Interviewer: The target is a surface-adhesin protein E-like domain-containing protein from Gemmatimonadota: MKASMLVVIGSVLLASPAAAQKLVEIGKTSVGTPVFLEANSVRRANGITTATVRVRLQPPLKHALGDLRSSRTIAMVDCAKQTVATKESWYYLDDAGKKVGMHKEVKIPGFGPSFKGSLADVAMRHLCATPQPR

The starting nanobody, numbered sequentially: QVQLVETGGGLVQAGGSLRLSCATSGFTFRTIGMGWYRQAPGKERELVASITSGGSTNYADSVKGRFTISRDNAKNTISLEMNSLKPDDTAVYYCNIDLRGDTVLYNWGQGTQVTVSS

Predicted starting complex, target first:
């Protein structure tokens, strides 16, 4: 029941914007984009590590509501198989993540390999290098 | 909900042709670059073709001149026309967003099997 809790999971994160999230830079993509981890977001259960990462999109992605300038993603990583999936993503119209331009969730995450230097690769390499608490 | 569904695979003799299709949903298709990937048994998954939101294409050297990627923004689909197929093209083919950048929509469908017999 740890951290699986509604206390830590999406409702708390969505309902408590006033609480500061500690962001830790965990690497850069192959094009030099820094990848940040929300430090308190890491959960490990059933062989899957789940964590939330943020990036500033440079260049911004064109979108109907305006340019998407940053993103926040709940990534799922299987370190044994070296595969990654996305559970949920937000793309924001601002660098600070205040105005949602696009929100997507995936009911059945499709795990597969990451590519070297991608956002998912940076996240997986960091999350799989960290000792798993027991 | 983000979904990627590949269809159009099958068994074909060398020199033959197939057209793969990828139905997408759950994201704004026309603003995002897309790609076709393939994975043969025991090998890493590789990008074979990509297409930007503006329609610019890129191909792996092994498929240039034989494969054509296209997109239909009205139907939220991408396609891969494969001509002059070789046994080395045998693989499971997957569509996805273009994964070489900062994009965070990172999910795989089940793929579609292409088998090229000699």
């Amino acid at each position: 029941m740890k951290a699986s809790m509604l206390v830590v999971i999406g409702s708390v994160l969505l309902a408590s914007p006033a609480a500061a999230q500690k962001l830790v830079e965990i690497g850069k993509t192959s094009v030099g984009t820094p990848v940040f981890l929300e430090a308190n977001s890491v959960r490990r259960a059933n062989g899957i590590t789940t964590a939330t990462v943020r990036v500033r999109l440079q260049p911004p992605l064109k979108h109907a509501l305006g340019d998407l300038r940053s993103s926040r993603t709940i990534a799922m990583v299987d370190c044994a198989k070296q595969t990654v999936a996305t559970k949920e993503s937000w793309y924001y119209l601002d660098d600070a993540g205040k105005k949602v331009g696009m929100h997507k969730e995936v009911k059945i995450p499709g795990f597969g390999p990451s590519f070297k230097g991608s956002l998912a690769d940076v996240a997986m390499r960091h999350l799989c290098a960290t000792p798993q608490p027991r | 909900q983000v979904q990627l569904v590949e269809t159009g695979g099958g068994l074909v003799q060398a020199g033959g042709s197939l057209r793969l299709s990828c139905a997408t949903s759950g994201f704004t298709f026309r603003t995002i670059g897309m790609g076709w990937y393939r994975q043969a048994p025991g090998k890493e998954r590789e990008l074979v073709a990509s297409i930007t939101s503006g329609g610019s294409t890129n191909y792996a050297d092994s498929v240039k001149g034989r494969f054509t990627i296209s997109r239909d923004n009205a139907k939220n689909t991408i396609s891969l026309e494969m001509n002059s197929l070789k046994p080395d093209d045998t693989a499971v083919y997957y569509c996805n967003i273009d994964l070489r950048g900062d994009t965070v929509l990172y999910n795989w469908g089940q793929g579609t099997q292409v088998t090229v017999s000699s």

Designer: All structures and binding outcomes here are computed, not measured.

Interviewer: Is binding tighter or looser after Ile32Phe, Gly101Ser and Val104Phe?

Designer: Tighter, as predicted, so this becomes the incumbent. In the binder's CDR3, Val104 met only target Tyr91. Phe104 reaches target Val53, Thr73, Ala75, Val84, Leu119 and Ala120, and its backbone hydrogen-bonds to Tyr91. In CDR1, Phe32 gains target Leu61, Tyr91 and Met102, while CDR3's Ser101 makes no lasting contact. The rings probably cover nonpolar surface better, though their contributions can't be separated.

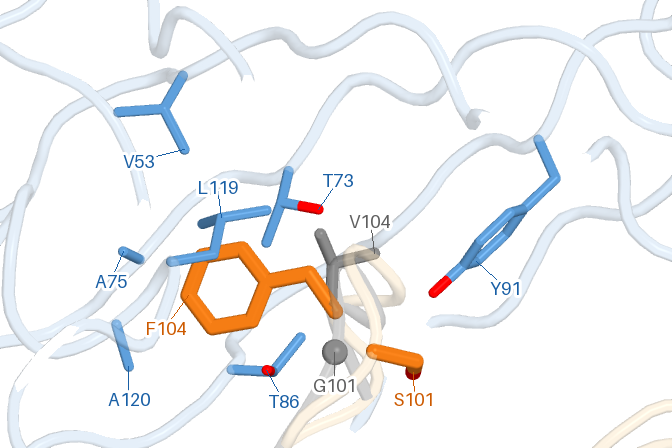
Val104Phe and Gly101Ser near target Tyr91 and Leu119, with old side chains gray, new ones orange and target residues blue. The close-ups each come from a single predicted structure, whose polar contacts are dashed; the description keeps to bonds found in a majority of the models.

Interviewer: How do Thr28Val, Leu99Asn and Tyr106Phe affect recognition?

Designer: Predicted recognition suffers badly, with no reliable pose. In the incumbent, Thr28 rests on target His63, Leu99 on target Phe115, and Tyr106's backbone bonds to target Thr86. Phenylalanine could keep that bond, and the old contacts don't identify a culprit.

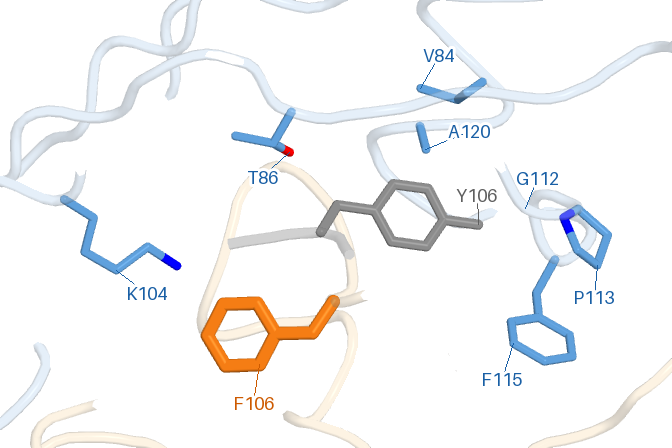
Tyr106Phe near target Val84, Thr86 and Phe115.

Interviewer: Are Thr31Arg, Leu105Phe and Asn107Asp a gain, a loss or neutral?

Designer: A large predicted loss, without a trustworthy pose. Binder Thr31 sat against target Leu61 and His63, and Leu105's backbone bonded to target Tyr91. Binder Asn107 bonded to target Gly110's backbone. Aspartate's side chain cannot donate a hydrogen bond, which may matter there.

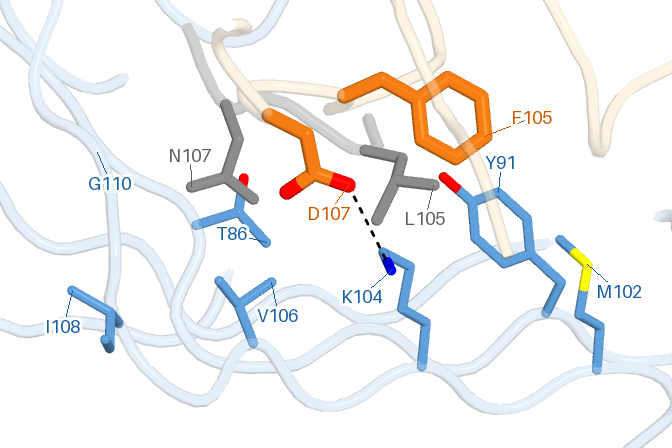
Asn107Asp and Leu105Phe near target Tyr91, Val106 and Gly110.

Interviewer: Is the combination Phe27Ile, Phe32Tyr and Phe104Leu favourable?

Designer: No, it is predicted to be very unfavourable, and the placement becomes uncertain. Binder Phe27 only grazed target Lys104, but the other two rings were well packed. Leucine may underfill the space around binder position 104, and Tyr32 adds a hydroxyl where the neighbours were largely nonpolar.

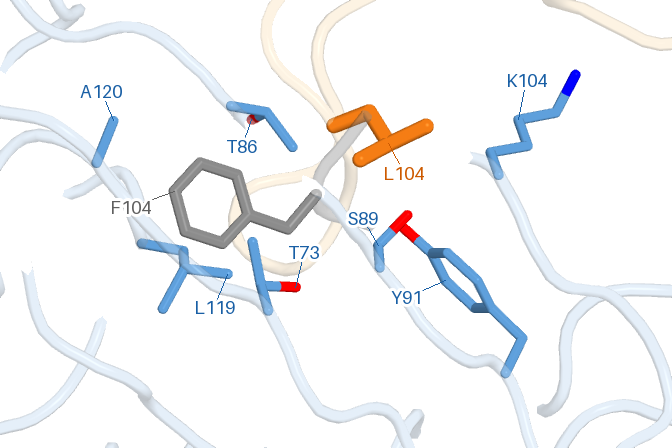
Phe104Leu near target Thr73, Tyr91 and Leu119.

Interviewer: Do Thr103Asn, Tyr106Asp and Asn107Asp strengthen, weaken or preserve binding?

Designer: They weaken it greatly, by this estimate, leaving no dependable pose. Binder Thr103 lay against target Leu61, while Tyr106 and Asn107 bonded to target Thr86 and Gly110. Adjacent negative charges could be costly to bury there.

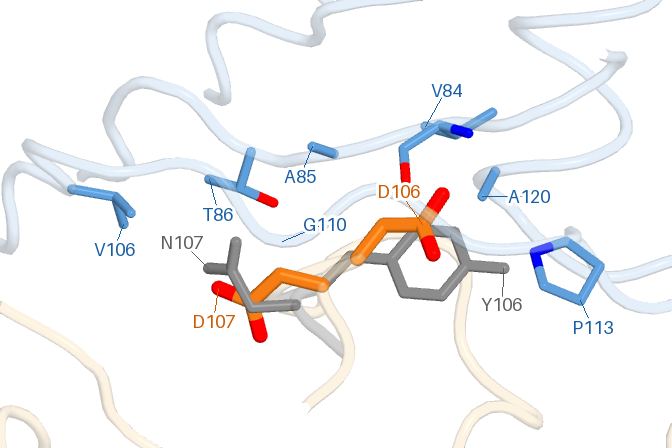
Asn107Asp and Tyr106Asp near target Thr86 and Gly110, with the variant laid onto the incumbent's pose.

Interviewer: With only Leu99Val, Thr103Asn and Phe104Tyr changed, would binding stay the same?

Designer: No, predicted binding falls sharply, with no convincing pose. The substitutions alter the binder's contacts with target Phe115, Leu61 and the patch around Ala75. That mostly nonpolar patch may accommodate tyrosine's hydroxyl poorly.

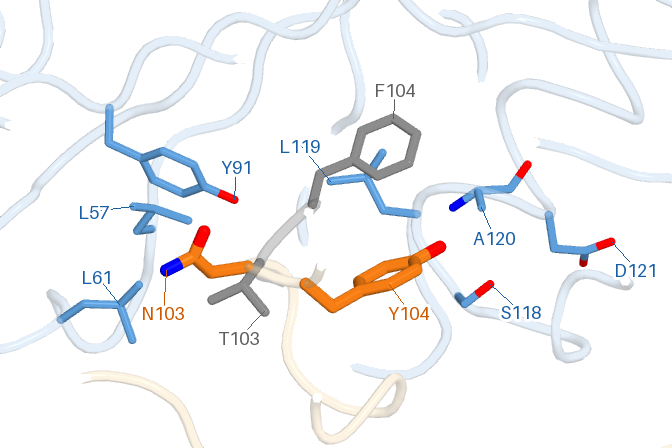
Phe104Tyr and Thr103Asn near target Leu61, Tyr91 and Leu119, with the variant laid onto the incumbent's pose.

Interviewer: Tighter or looser after Thr28Tyr, Leu105Phe and Asn107Asp?

Designer: Much looser in the prediction, and the pose is unresolved. The original residues met target His63, Tyr91 and Gly110, respectively. Leu105Phe and Asn107Asp have now lost together twice, which casts suspicion on the pair without separating them.

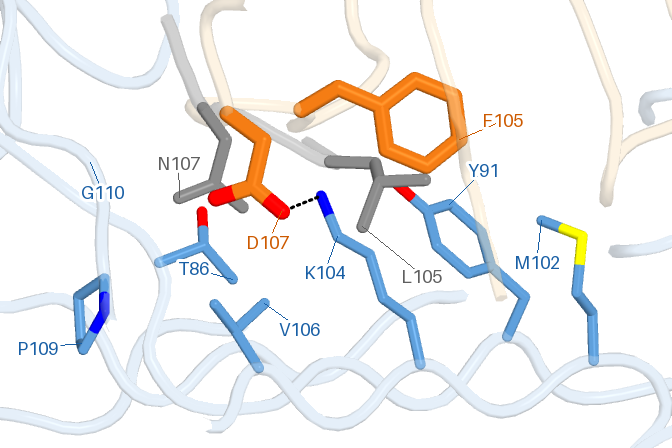
Asn107Asp and Leu105Phe near target Thr86, Tyr91 and Gly110.

Interviewer: What do Asp98Glu, Thr103Val and Tyr106Gly do to recognition?

Designer: Predicted recognition improves greatly, making this the incumbent. Binder Tyr106's backbone already bonded to target Thr86, but Gly106 pairs with it backbone to backbone. Losing the side chain may let the chains settle together. Binder Val103 only brushes target Leu61 and nearby residues, and position 98 still has no stable contact. Elsewhere, binder Thr31 gains a hydrogen bond to target His63 and Arg100 one to target Pro59's backbone, while Asp102 loses its bond to target Thr33.

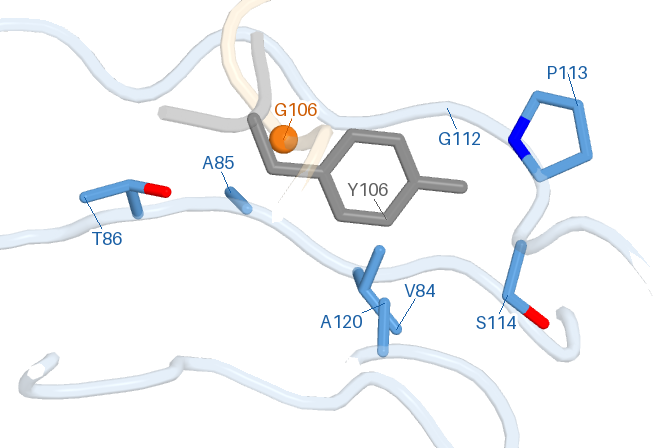
Tyr106Gly near target Val84, Ala85 and Thr86.

Interviewer: Gain, loss or neutral for Ser53Leu, Gly55Arg and Leu99Pro?

Designer: A predicted gain, and all three carry into the new incumbent. The contacts don't explain it. Binder positions 53 and 55, in CDR2, have no steady target contact before or after, and Pro99 gives up leucine's contact with target Phe115. Proline might stiffen CDR3 usefully, but that is conjecture.

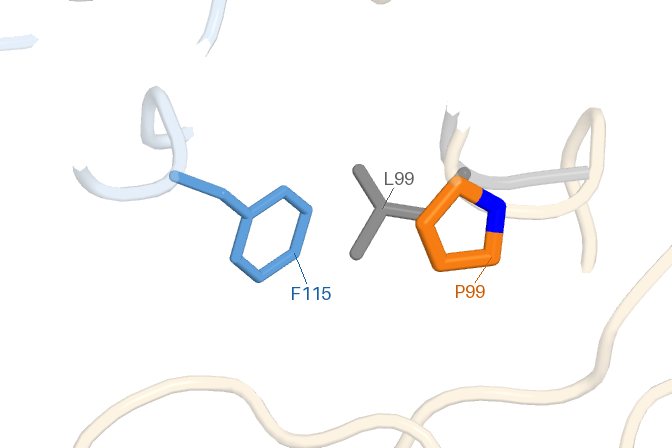
Leu99Pro near target Phe115.

Interviewer: Are Arg100Lys, Phe104Leu and Asn107Leu favourable?

Designer: No, strongly unfavourable as modelled, with no credible pose. Binder Asn107 was now only lightly engaged, but Arg100 bonded to target Pro59's backbone and lay against Leu61. Lysine keeps the charge without arginine's flat bonding group, and Leu104 again removes the packed ring.

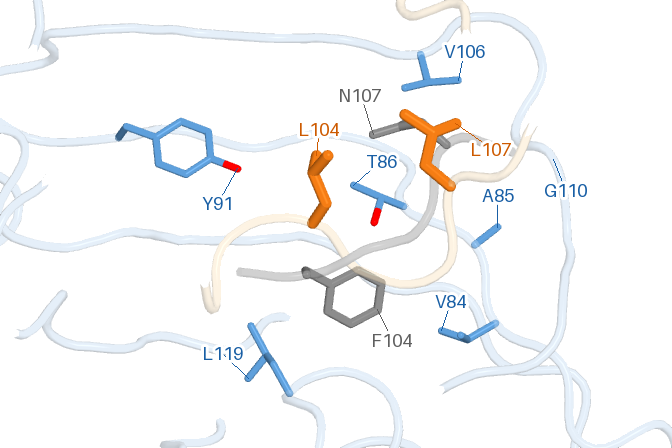
Phe104Leu and Asn107Leu near target Val84, Gly110 and Leu119.

Interviewer: What is your estimate for Ser101Gly, Val103Thr and Gly106Tyr?

Designer: They weaken predicted binding greatly. Binder Gly101 keeps serine's backbone bond with target Leu119 but loses target Thr29, and position 103 remains peripheral. Binder Tyr106 contacts target Val84 and Ala120 at the expense of the backbone pairing with Thr86. Taken with the earlier reverse substitution, this suggests the pairing is worth more than the added bulk.

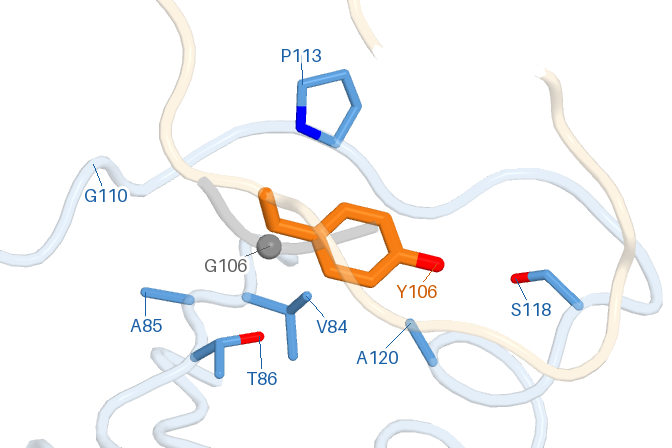
Gly106Tyr near target Val84, Thr86 and Ala120.

Interviewer: Would binding stay the same with Phe32Leu, Ser101Tyr and Asp102Arg?

Designer: No, it is expected to drop steeply, and the pose shifts. Binder Leu32 loses target Met102 and only skims Leu61, while Tyr101 loses target Thr29 and Leu119. Binder Asp102 met target Leu57 and Gln58, whereas Arg102 bonds to target Ser30, Lys116 and Leu119. Those new bonds apparently don't compensate, and binder Thr31 and Arg100 lose theirs.

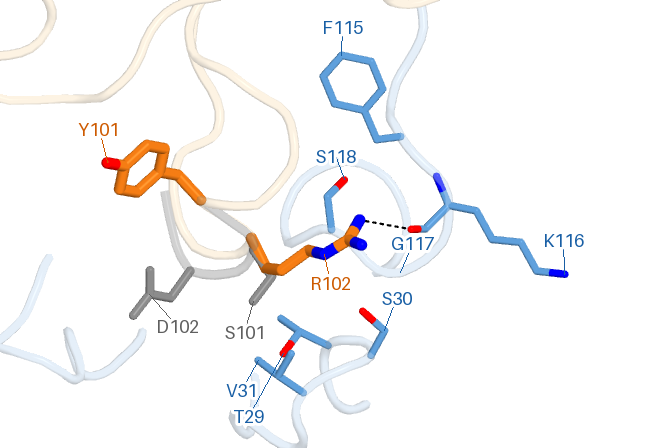
Asp102Arg and Ser101Tyr near target Ser30, Val31 and Lys116.

Interviewer: Tighter or looser with Ser101Arg, Val103Leu and Phe104Ile?

Designer: Far looser, by prediction, and no pose is reliable. Binder Val103 contributed little contact, but Ser101 sat against target Thr29 and Leu119, where arginine may be too large. Branched isoleucine probably cannot reproduce the reach of binder Phe104.

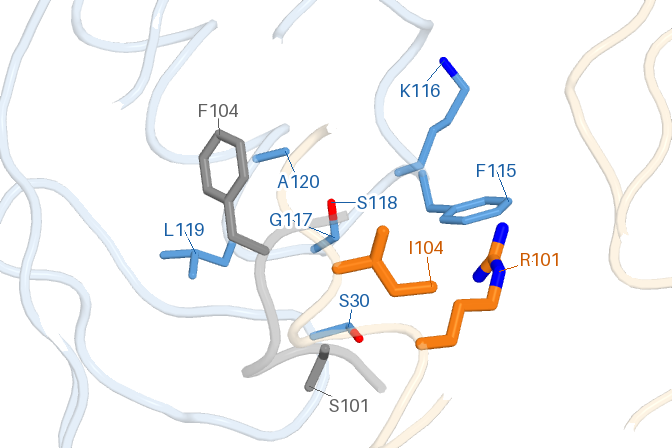
Phe104Ile and Ser101Arg near target Ser30, Leu119 and Ala120.

Interviewer: How is recognition after Gly26Pro, Arg100Ser and Phe104Leu?

Designer: It suffers heavily in the model. Binder Leu104 keeps target Thr73, Leu119 and Ala120 but misses Ala75 and Val84, consistent with underfilling. Binder Ser100 gives up target Pro59 and Leu61, and Pro26 loses a faint contact with target Lys104.

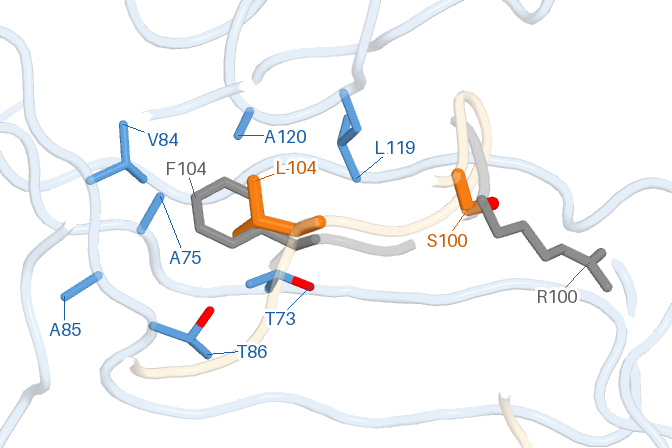
Phe104Leu and Arg100Ser near target Thr73, Ala75 and Val84.

Interviewer: How would you label Arg30Ser, Asp102Tyr and Gly106Pro?

Designer: A large predicted loss. Proline has no backbone NH to donate, and binder Pro106 loses the pairing with target Thr86. Binder Tyr102 trades its bond to target Gln58 for one to Pro59 and spreads onto Leu61, seemingly displacing binder Arg100. Binder position 30 makes no steady contact either way.

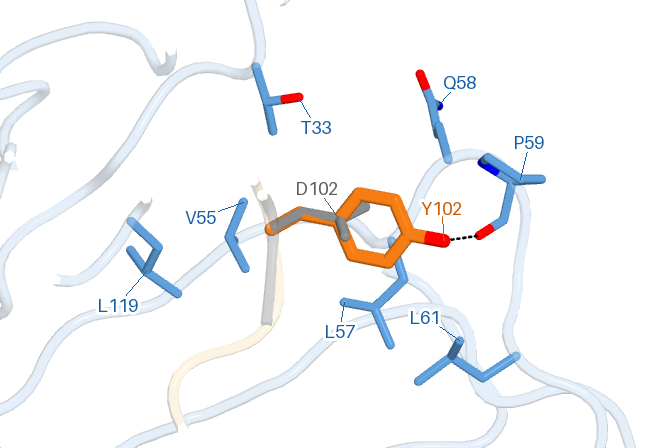
Asp102Tyr near target Leu57, Gln58, Pro59 and Leu61.

Interviewer: Are Gly26Gln, Ser101Gly and Asp102Gln favourable?

Designer: No, they are predicted to be unfavourable, though less severely. Binder Gln102 keeps target Leu57 and Gln58 and adds Thr33 and Pro59, but binder Arg100 loses Pro59, again suggesting competition. Binder Gly101 loses its backbone bond with target Leu119, and Gln26 no longer brushes target Lys104.

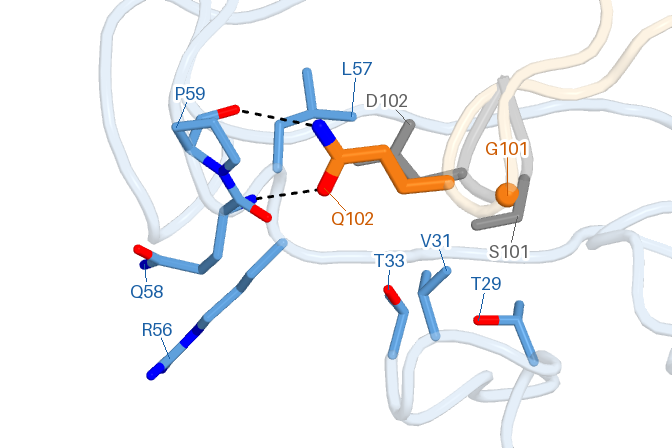
Asp102Gln and Ser101Gly near target Thr29, Gln58 and Pro59.

Interviewer: Do Ser101Thr, Phe104Tyr and Asn107Thr strengthen, weaken or preserve binding?

Designer: They weaken it greatly, by this estimate. Binder Thr101 retains serine's contacts, and Thr107 rests on target Gly110, which asparagine only grazed. Binder Tyr104 bonds to target Val84's backbone but loses Thr73, Ala75 and Leu119. Its hydroxyl may pull the ring out of place.

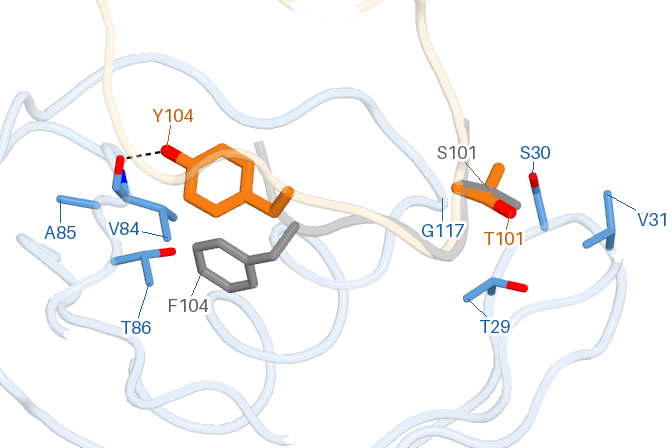
Phe104Tyr and Ser101Thr near target Thr29, Val84 and Ala85.

Interviewer: Which design is best overall?

Designer: The incumbent from the ninth trial, with a confidently modelled interface and much better predicted binding than the start. It carries Ile32Phe, Ser53Leu, Gly55Arg, Asp98Glu, Leu99Pro, Gly101Ser, Thr103Val, Val104Phe and Tyr106Gly.

Its sequence is: QVQLVETGGGLVQAGGSLRLSCATSGFTFRTFGMGWYRQAPGKERELVASITLGRSTNYADSVKGRFTISRDNAKNTISLEMNSLKPDDTAVYYCNIEPRSDVFLGNWGQGTQVTVSS

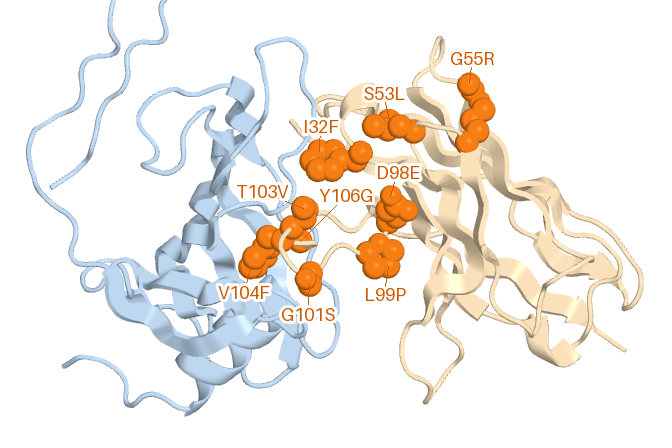
The final complex, with the target pale blue, the binder pale orange and side chains that differ from the start as orange spheres.

Interviewer: What does this target want from a binder?

Designer: The predictions favour phenylalanine at binder position 104, against target Thr73, Ala75, Val84, Leu119 and Ala120, and another at 32, against target Leu61 and Met102. They favour glycine at binder 106 and a small residue such as serine at 101, pairing through the backbone with target Thr86 and Leu119. Binder Arg100 and Asp102 bond to the backbone of target Pro59 and Gln58, and binder Thr31 bonds to target His63. Binder Leu105 and the framework's Tyr37 and Trp108 cover target Phe115, with Trp108 also pairing with target Gly110.

In the binder, they disfavour leucine, isoleucine or tyrosine at 104, tyrosine or proline at 106, aspartate at 107, and larger residues at 102 that may crowd out Arg100. Every trial combined substitutions, so each of these preferences is an inference.